The binder covers a patch of short strands, loops and a small helix on molybdenum cofactor biosynthesis protein D from Caldiarchaeum subterraneum. This surface mixes hydrophobic side chains with charged groups and exposed backbone.

Target sequence: MAGGRLKILTKYYAVLRERVGKASEEFELPQGSTVIDFLEKLRQVYGGVLGDLFEGDGLRTGFALALNGESLDRKLWASTRLKDGDVVVVLPPIAGGYLKLGSLTPRWP

Starting nanobody sequence: QLQLVESGGGLVQAGGSMRLSCAASRNALIPLMGWHRQAPGKQRELVAKIVDGIATYADSVKGRFTISRDNTKNTVYLQMNSLKVEDTAVYYCAADVLFLDRTYWGQGTQVTVSS

Structure prediction before any mutation:
Amino acid sequence: MAGGRLKILTKYYAVLRERVGKASEEFELPQGSTVIDFLEKLRQVYGGVLGDLFEGDGLRTGFALALNGESLDRKLWASTRLKDGDVVVVLPPIAGGYLKLGSLTPRWP
Amino acid sequence: QLQLVESGGGLVQAGGSMRLSCAASRNALIPLMGWHRQAPGKQRELVAKIVDGIATYADSVKGRFTISRDNTKNTVYLQMNSLKVEDTAVYYCAADVLFLDRTYWGQGTQVTVSS
Repeated sequence: MAGGRLKILTKYYAVLRERVGKASEEFELPQGSTVIDFLEKLRQVYGGVLGDLFEGDGLRTGFALALNGESLDRKLWASTRLKDGDVVVVLPPIAGGYLKLGSLTPRWP
Repeated sequence: QLQLVESGGGLVQAGGSMRLSCAASRNALIPLMGWHRQAPGKQRELVAKIVDGIATYADSVKGRFTISRDNTKNTVYLQMNSLKVEDTAVYYCAADVLFLDRTYWGQGTQVTVSS
């Protein structure tokens, strides 16, 4: 009955982190929101500093998006509904792909 | 939720060989993959891990086991040679997924080494 709101965690890297000035952030979105709705929220909040990253309903060509640690094909963004606690991360095109992923701190001895 | 699909395992004679495989979704962003094992009555222990193509092994398996990874398939392999009865355990694939700050585990596969 009462519409719950989704809490969506995002993390900022590279140029996004520099311009936003934060390492991470939570957004609240309505139940039923999609990845495109998340991107629109990001545009509403940070359009002034992230300016030309946005194109059409989404992001400039070459930007990638990860949902819960998986890259998400751009053609699926409009049809992918978010869940409470989802982690959505926008990655800029130049980051060297996945080759830098192994430099993160291991969690195992 | 990320799924890790393990294959391989079973019964083998001491001195024999066996290969385990573990596949994750190709879309998953996984900086660290590897294998742990749990023998009866023992704690789960690291067997081998691979980060940026660099393998690390438990002392008990060095020289006998080889871990490798195909990043295009997001699949990790464990080649186990010169198997000993003490290698008998449930072997678990494990992966750290980027951005999520947690480790995912496979369901485990039994390896039994008979003398």

Residues are numbered sequentially along each chain, not by an antibody scheme. All structures and binding effects here are computed, not measured. Each step edits the parent sequence, meaning the best nanobody so far, and is judged against it.

Problem: In the binder's CDR3 loop, Phe99 rests against target Tyr13, Ala66, Val89 and Leu91, and its backbone hydrogen-bonds to Lys11. Would ordering p.Phe99Tyr give you a better binder?

Solution: No, a far worse one is predicted. No reliable bound structure emerges, but the added hydroxyl may be costly to bury in such a hydrophobic patch.

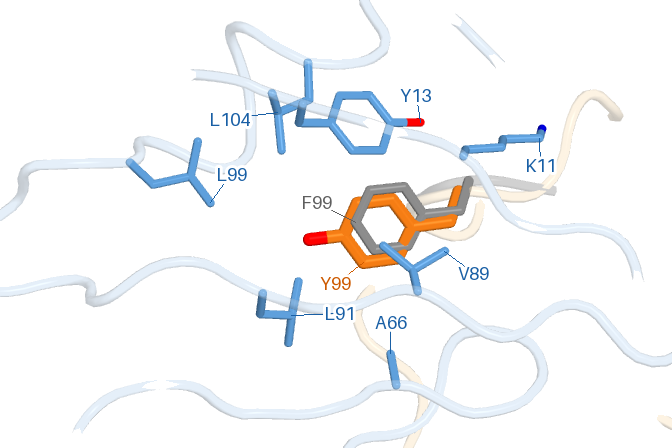
Close-up of p.Phe99Tyr, with the old side chain gray, the new one orange, and target residues including Tyr13, Ala66, Val89 and Leu91 blue. Dashes in these pictures mark polar contacts in a single prediction; the text goes by what most predictions agree on, which may be fewer bonds.

Problem: Binder Ala28, in CDR1, only grazes target Gly69 and Glu70. Would p.Ala28Val make the binder better?

Solution: Probably not; it looks worse in the prediction. The nanobody's placement becomes uncertain, so contacts cannot explain the loss.

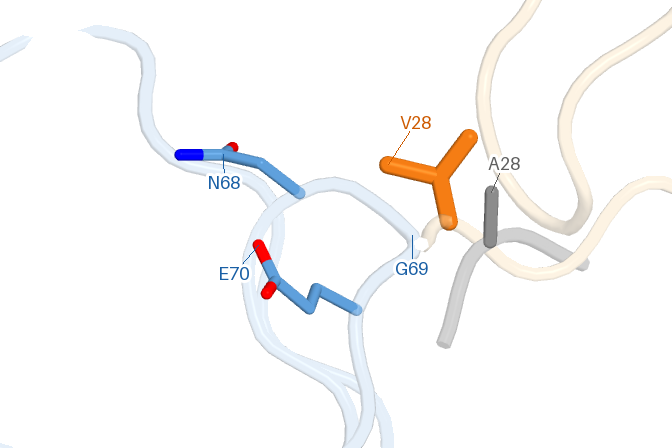
The edit p.Ala28Val beside target Asn68, Gly69 and Glu70.

Problem: Binder Ala95, in CDR3, just brushes target Trp108. How would binding shift with p.Ala95Lys?

Solution: It is predicted to weaken sharply, leaving no dependable model of the complex. A long, charged side chain may not fit where a methyl group sits.

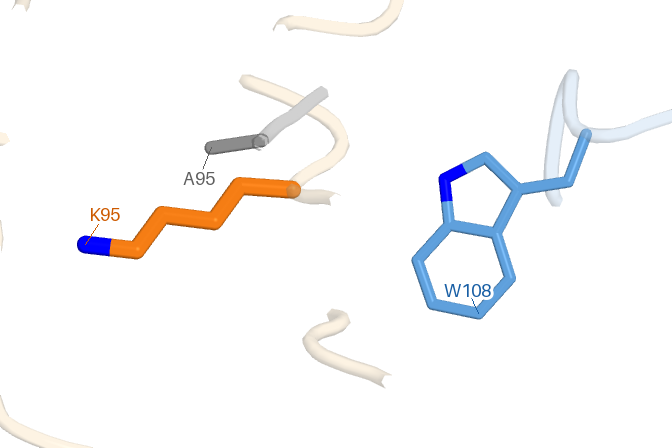
The edit p.Ala95Lys beside target Trp108.

Problem: In CDR1, binder Leu29 lies against target Gly69 and Tyr98 and shares a backbone hydrogen bond with Gly69. Would ordering p.Leu29Asn improve on what you have?

Solution: No, a worse binder is expected. Asn29 keeps the backbone bond and adds another to Gly69, but loses the packing. Binder Arg26 gains a salt bridge to target Glu70, while binder Asn27 loses its bonds to target Ser71. The new polar contacts seem a poor trade for hydrophobic ones.

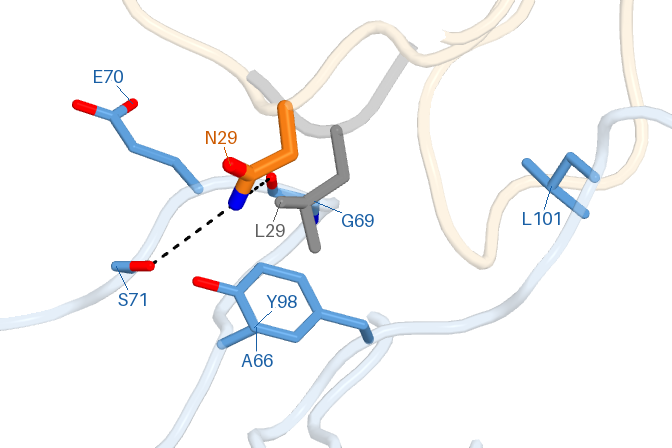
The edit p.Leu29Asn among target Gly69, Glu70, Ser71 and Tyr98.

Problem: Binder Pro31, in CDR1, leans on Leu101 of the target helix. Would p.Pro31Gly make the binder better?

Solution: Probably, yes; predicted binding improves, and the edit joins the parent sequence. Gly31 hardly reaches target Gly102, but binder Leu29 now meets target Glu70 and binder Phe99 meets target Leu101. Removing the rigid proline may let neighbors settle, outweighing a lost salt bridge between binder Asp101 and target Lys11.

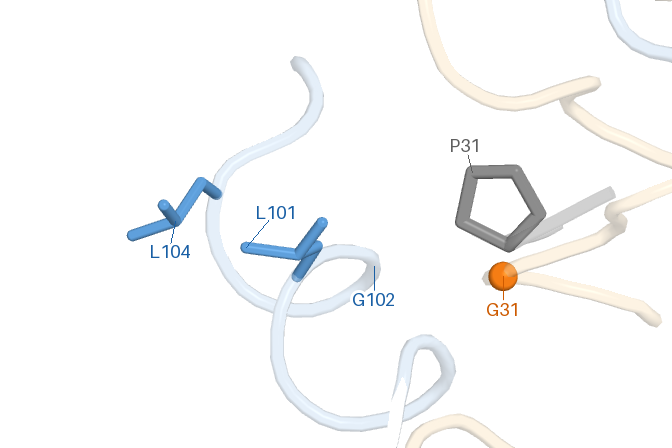
The edit p.Pro31Gly near target Leu101, Gly102 and Leu104.

Problem: Binder Leu32, in CDR1, sits against target Trp108. How would binding shift with p.Leu32Ile?

Solution: It is predicted to weaken. Ile32 still touches Trp108, but binder Thr103 loses its hydrogen bond to that residue, and binder Phe99 leaves target Leu101. Branching nearer the backbone may nudge CDR3 in this parent sequence.

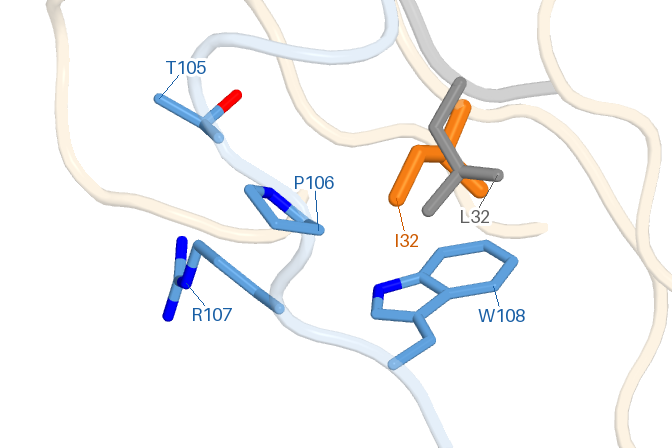
The edit p.Leu32Ile beside target Thr105 through Trp108.

Problem: Binder Ala28 now lightly touches target Gly69, Glu70 and Tyr98. Would ordering p.Ala28Tyr give you a better binder?

Solution: No, a worse one is predicted. Tyr28 rests on target Glu70, while binder Leu29 loses that contact. Two salt bridges appear elsewhere, so the contacts do not readily explain the decline.

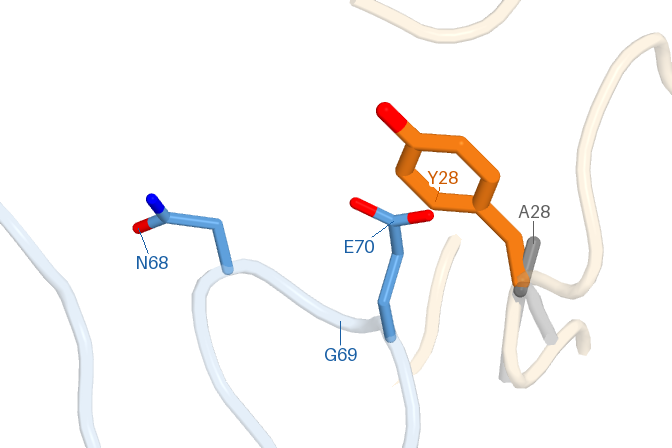
The edit p.Ala28Tyr beside target Asn68, Gly69 and Glu70.

Problem: Binder Asn27, in CDR1, holds target Ser71 through backbone hydrogen bonds. Would p.Asn27Thr make the binder better?

Solution: Probably not; computed binding looks worse. Thr27 keeps those bonds and adds one to target Glu70. The loss is unexplained, and a reminder that an extra hydrogen bond need not help.

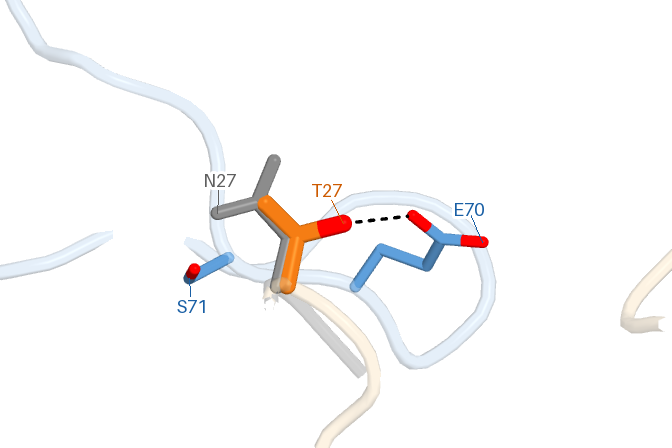
The edit p.Asn27Thr near target Glu70 and Ser71.

Problem: Binder Ala95 makes only glancing contact with target Trp108. How would binding shift with p.Ala95Val?

Solution: It would likely weaken, the prediction says. Val95 still only skims Trp108, and binder Phe99 loses target Leu101. Together with the lysine result, this suggests that extra bulk here disturbs CDR3.

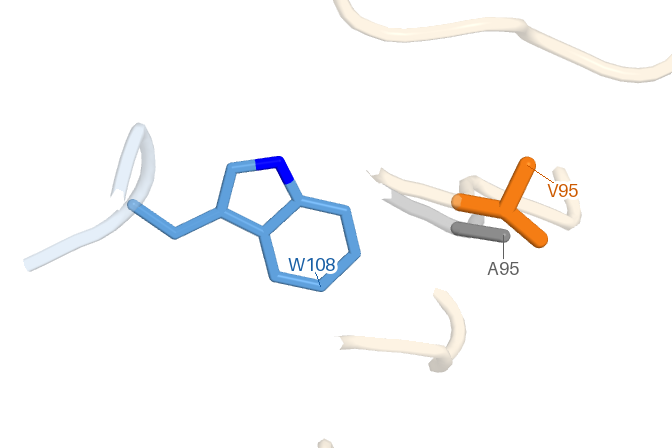
The edit p.Ala95Val beside target Trp108.

Problem: Binder Leu29 nestles against target Gly69, Glu70 and Tyr98. Would ordering p.Leu29His improve on what you have?

Solution: No, a far worse binder is expected. His29 keeps the backbone bond, touches target Glu70 and Leu91 and hydrogen-bonds to Ser71, but gives up Tyr98. Its polar ring probably suits this partly hydrophobic site poorly.

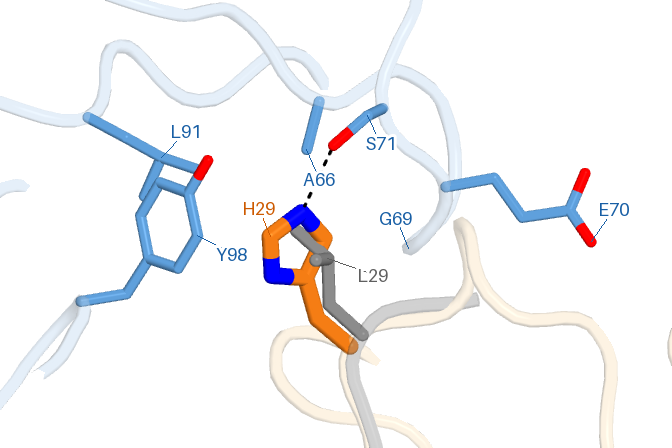
The edit p.Leu29His among target Glu70, Ser71, Leu91 and Tyr98.

Problem: Binder Asp52, in CDR2, lies against target Lys100. Would p.Asp52Phe make the binder better?

Solution: Probably not; the prediction looks far worse and offers no trustworthy pose. A bulky hydrophobic ring plausibly makes a poorer neighbor for lysine than a small acid does.

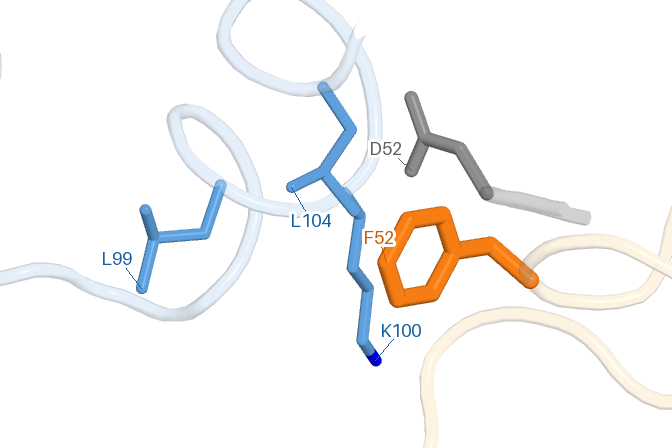
The edit p.Asp52Phe near target Leu99, Lys100 and Leu104.

Problem: Binder Leu32 touches target Trp108, and binder Val51, in CDR2, touches target Gly102 and Ser103. How would binding shift with p.Leu32Ile/p.Val51Tyr?

Solution: Predicted binding stays about the same, so neither edit is kept. Ile32 adds target Pro106, and Tyr51 hydrogen-bonds to the backbone of target Leu99 and Gly102. Since p.Leu32Ile alone hurts this parent sequence, the tyrosine probably compensates.

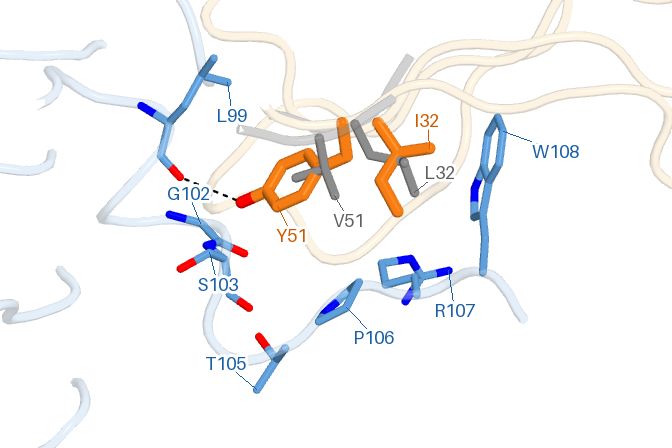
The edits p.Leu32Ile/p.Val51Tyr with target Leu99, Gly102, Pro106 and Trp108.

Problem: Binder Leu29 contacts target Gly69, Glu70 and Tyr98, while binder Leu32 contacts target Trp108. Would ordering p.Leu29Phe/p.Leu32Ile give you a better binder?

Solution: No, an equivalent one is predicted, and the parent sequence stands. Phe29 additionally reaches target Ala66, Ser71 and Leu91, while Ile32 stays on Trp108. The ring's broader packing may offset the cost of isoleucine.

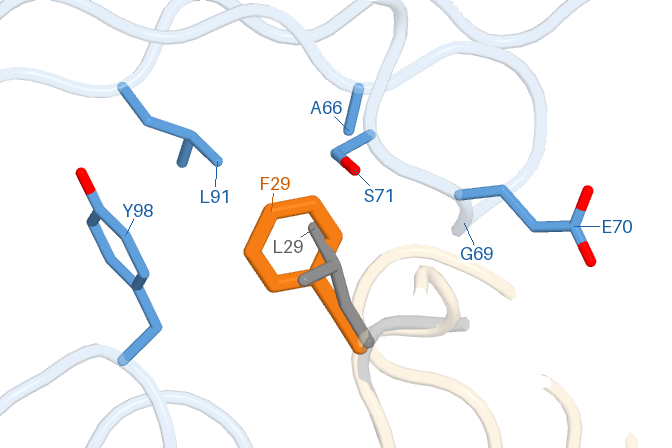
The edit p.Leu29Phe among target Ala66, Ser71, Leu91 and Tyr98.

Problem: Binder Ala28 skims target Gly69, Glu70 and Tyr98, and binder Val51 rests on target Gly102 and Ser103. Would p.Ala28Tyr/p.Val51Tyr make the binder better?

Solution: Probably, yes; computed binding improves, and both edits carry forward. Tyr28 touches and hydrogen-bonds to target Glu70. Tyr51 bonds to the backbone of target Leu99, Gly102 and Ser103 and reaches Leu104. Because p.Ala28Tyr alone is worse, Tyr51 likely drives the gain, by itself or in cooperation with Tyr28.

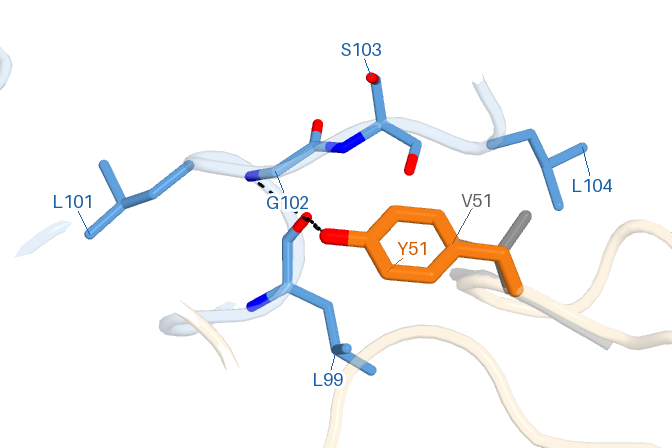
The edit p.Val51Tyr beside target Leu99, Gly102, Ser103 and Leu104.

Problem: Binder Asp96, in CDR3, forms a salt bridge with target Arg107 and a hydrogen bond with Trp108. How would binding shift with p.Asp96Ile?

Solution: It is expected to weaken greatly. Ile96 touches target Pro106 and Trp108 but can form neither polar interaction, which probably accounts for the drop.

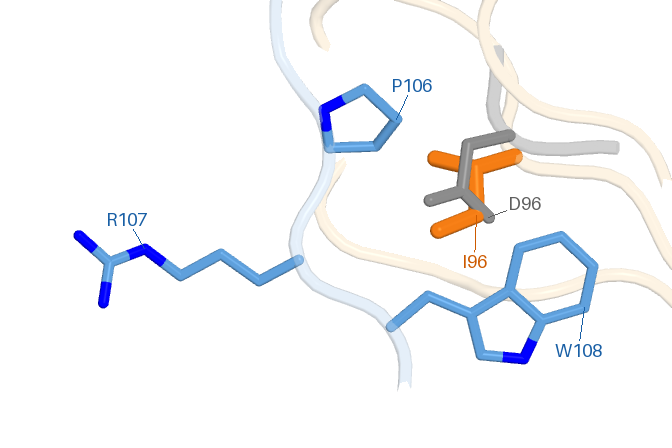
The edit p.Asp96Ile near target Pro106, Arg107 and Trp108.

Problem: Binder Leu29 now rests on target Leu91 and Tyr98, still bonded to the Gly69 backbone. Would ordering p.Leu29Tyr improve on what you have?

Solution: Yes, a better binder is predicted, and it becomes the parent sequence. Tyr29 keeps those contacts and adds target Ala66, Glu70 and Ser71. Its large ring seems to fill the site as phenylalanine does, retaining the Tyr98 contact that asparagine and histidine lose.

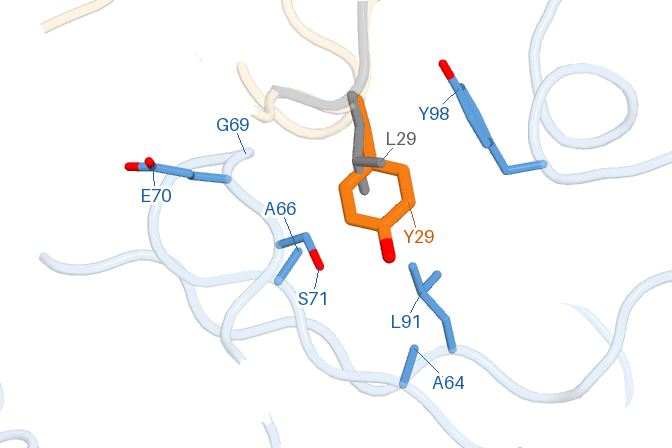
The edit p.Leu29Tyr among target Ala66, Glu70, Ser71, Leu91 and Tyr98.

Problem: Binder Leu32 still lies against target Trp108. Would p.Leu32Ile make this parent sequence better?

Solution: Probably not; predicted binding looks unchanged, and leucine stays. Ile32 adds target Leu104 and Thr105 without evident benefit. The same edit hurts an earlier parent sequence, so its effect appears to depend on its surroundings.

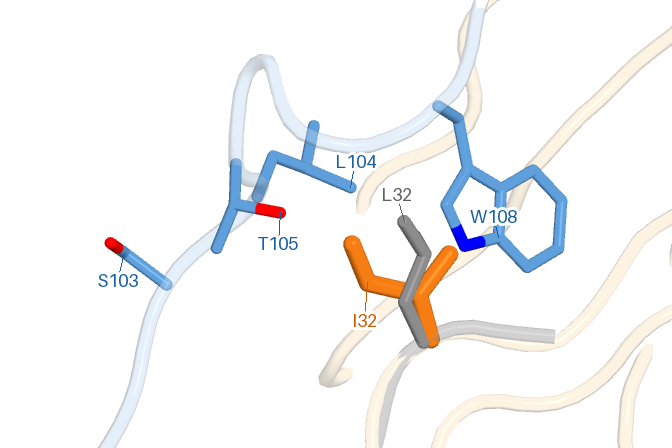
The edit p.Leu32Ile near target Leu104, Thr105 and Trp108.

Problem: Binder Tyr29 covers target Ala66, Glu70, Ser71, Leu91 and Tyr98. Binder Asp52 touches target Leu99 and forms a salt bridge with Lys100. How would binding shift with p.Tyr29Lys/p.Asp52Glu?

Solution: It is predicted to weaken severely, and the complex cannot be modelled with confidence. Burying a lysine or lengthening the acid could be responsible; this step cannot separate them.

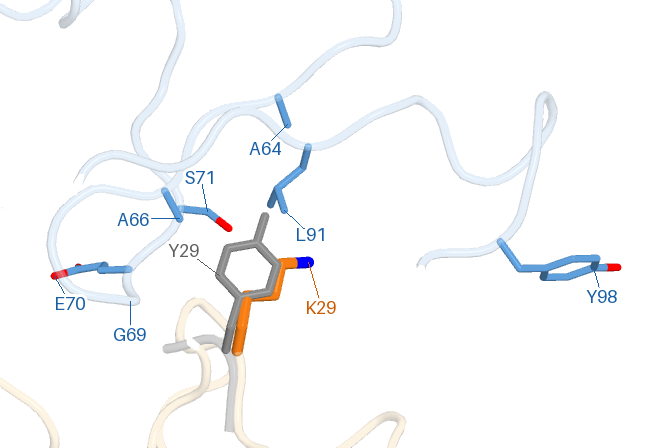
The edit p.Tyr29Lys among target Ala66, Glu70, Leu91 and Tyr98.

Problem: Binder Tyr29 fills the site by target Leu91 and Tyr98, while binder Tyr51 bonds to the backbone of target Leu99 and Gly102. Would ordering p.Tyr29Thr/p.Tyr51Gln give you a better binder?

Solution: No, a far worse one is expected, with no convincing bound arrangement. Losing both rings probably removes much packing, though neither edit can be blamed alone.

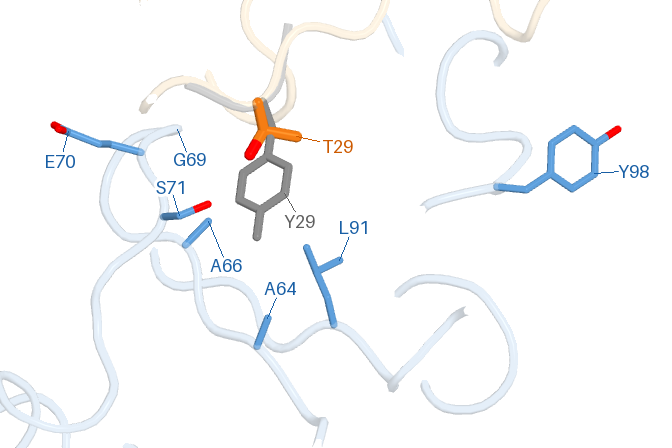
The edit p.Tyr29Thr among target Ala66, Glu70, Leu91 and Tyr98.

The best design overall carries p.Ala28Tyr/p.Leu29Tyr/p.Pro31Gly/p.Val51Tyr. It is predicted to bind far better than the starting nanobody, and its interface is modelled with confidence.

Final sequence: QLQLVESGGGLVQAGGSMRLSCAASRNYYIGLMGWHRQAPGKQRELVAKIYDGIATYADSVKGRFTISRDNTKNTVYLQMNSLKVEDTAVYYCAADVLFLDRTYWGQGTQVTVSS

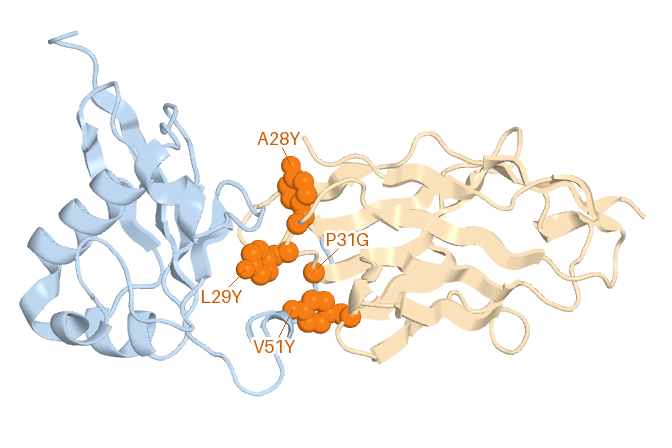
The final complex, with the target pale blue, the binder pale orange and the changed side chains as orange spheres.

Against this target, the predictions favor tyrosines at two binder positions. At 29, a large ring covers the site bounded by target Ala66, Leu91 and Tyr98. At 51, tyrosine combines packing with hydrogen bonds to the backbone of target Leu99 and Gly102. Glycine is preferred to proline at binder position 31, while Tyr28 is supported only alongside Tyr51. The backbones of binder residues 27 and 29 fasten CDR1 to target Ser71 and Gly69.

The predictions also favor keeping binder Phe99 on the hydrophobic strand surface, binder Asp96 against target Arg107 and Trp108, and binder Asp52 beside target Lys100. Binder Asn27, Leu32 and the small Ala95 gain nothing from the replacements tried. In the binder, avoid smaller polar residues at 29, a hydroxyl on the ring at 99, extra bulk at 95, and hydrophobic substitutes for the aspartates at 52 and 96.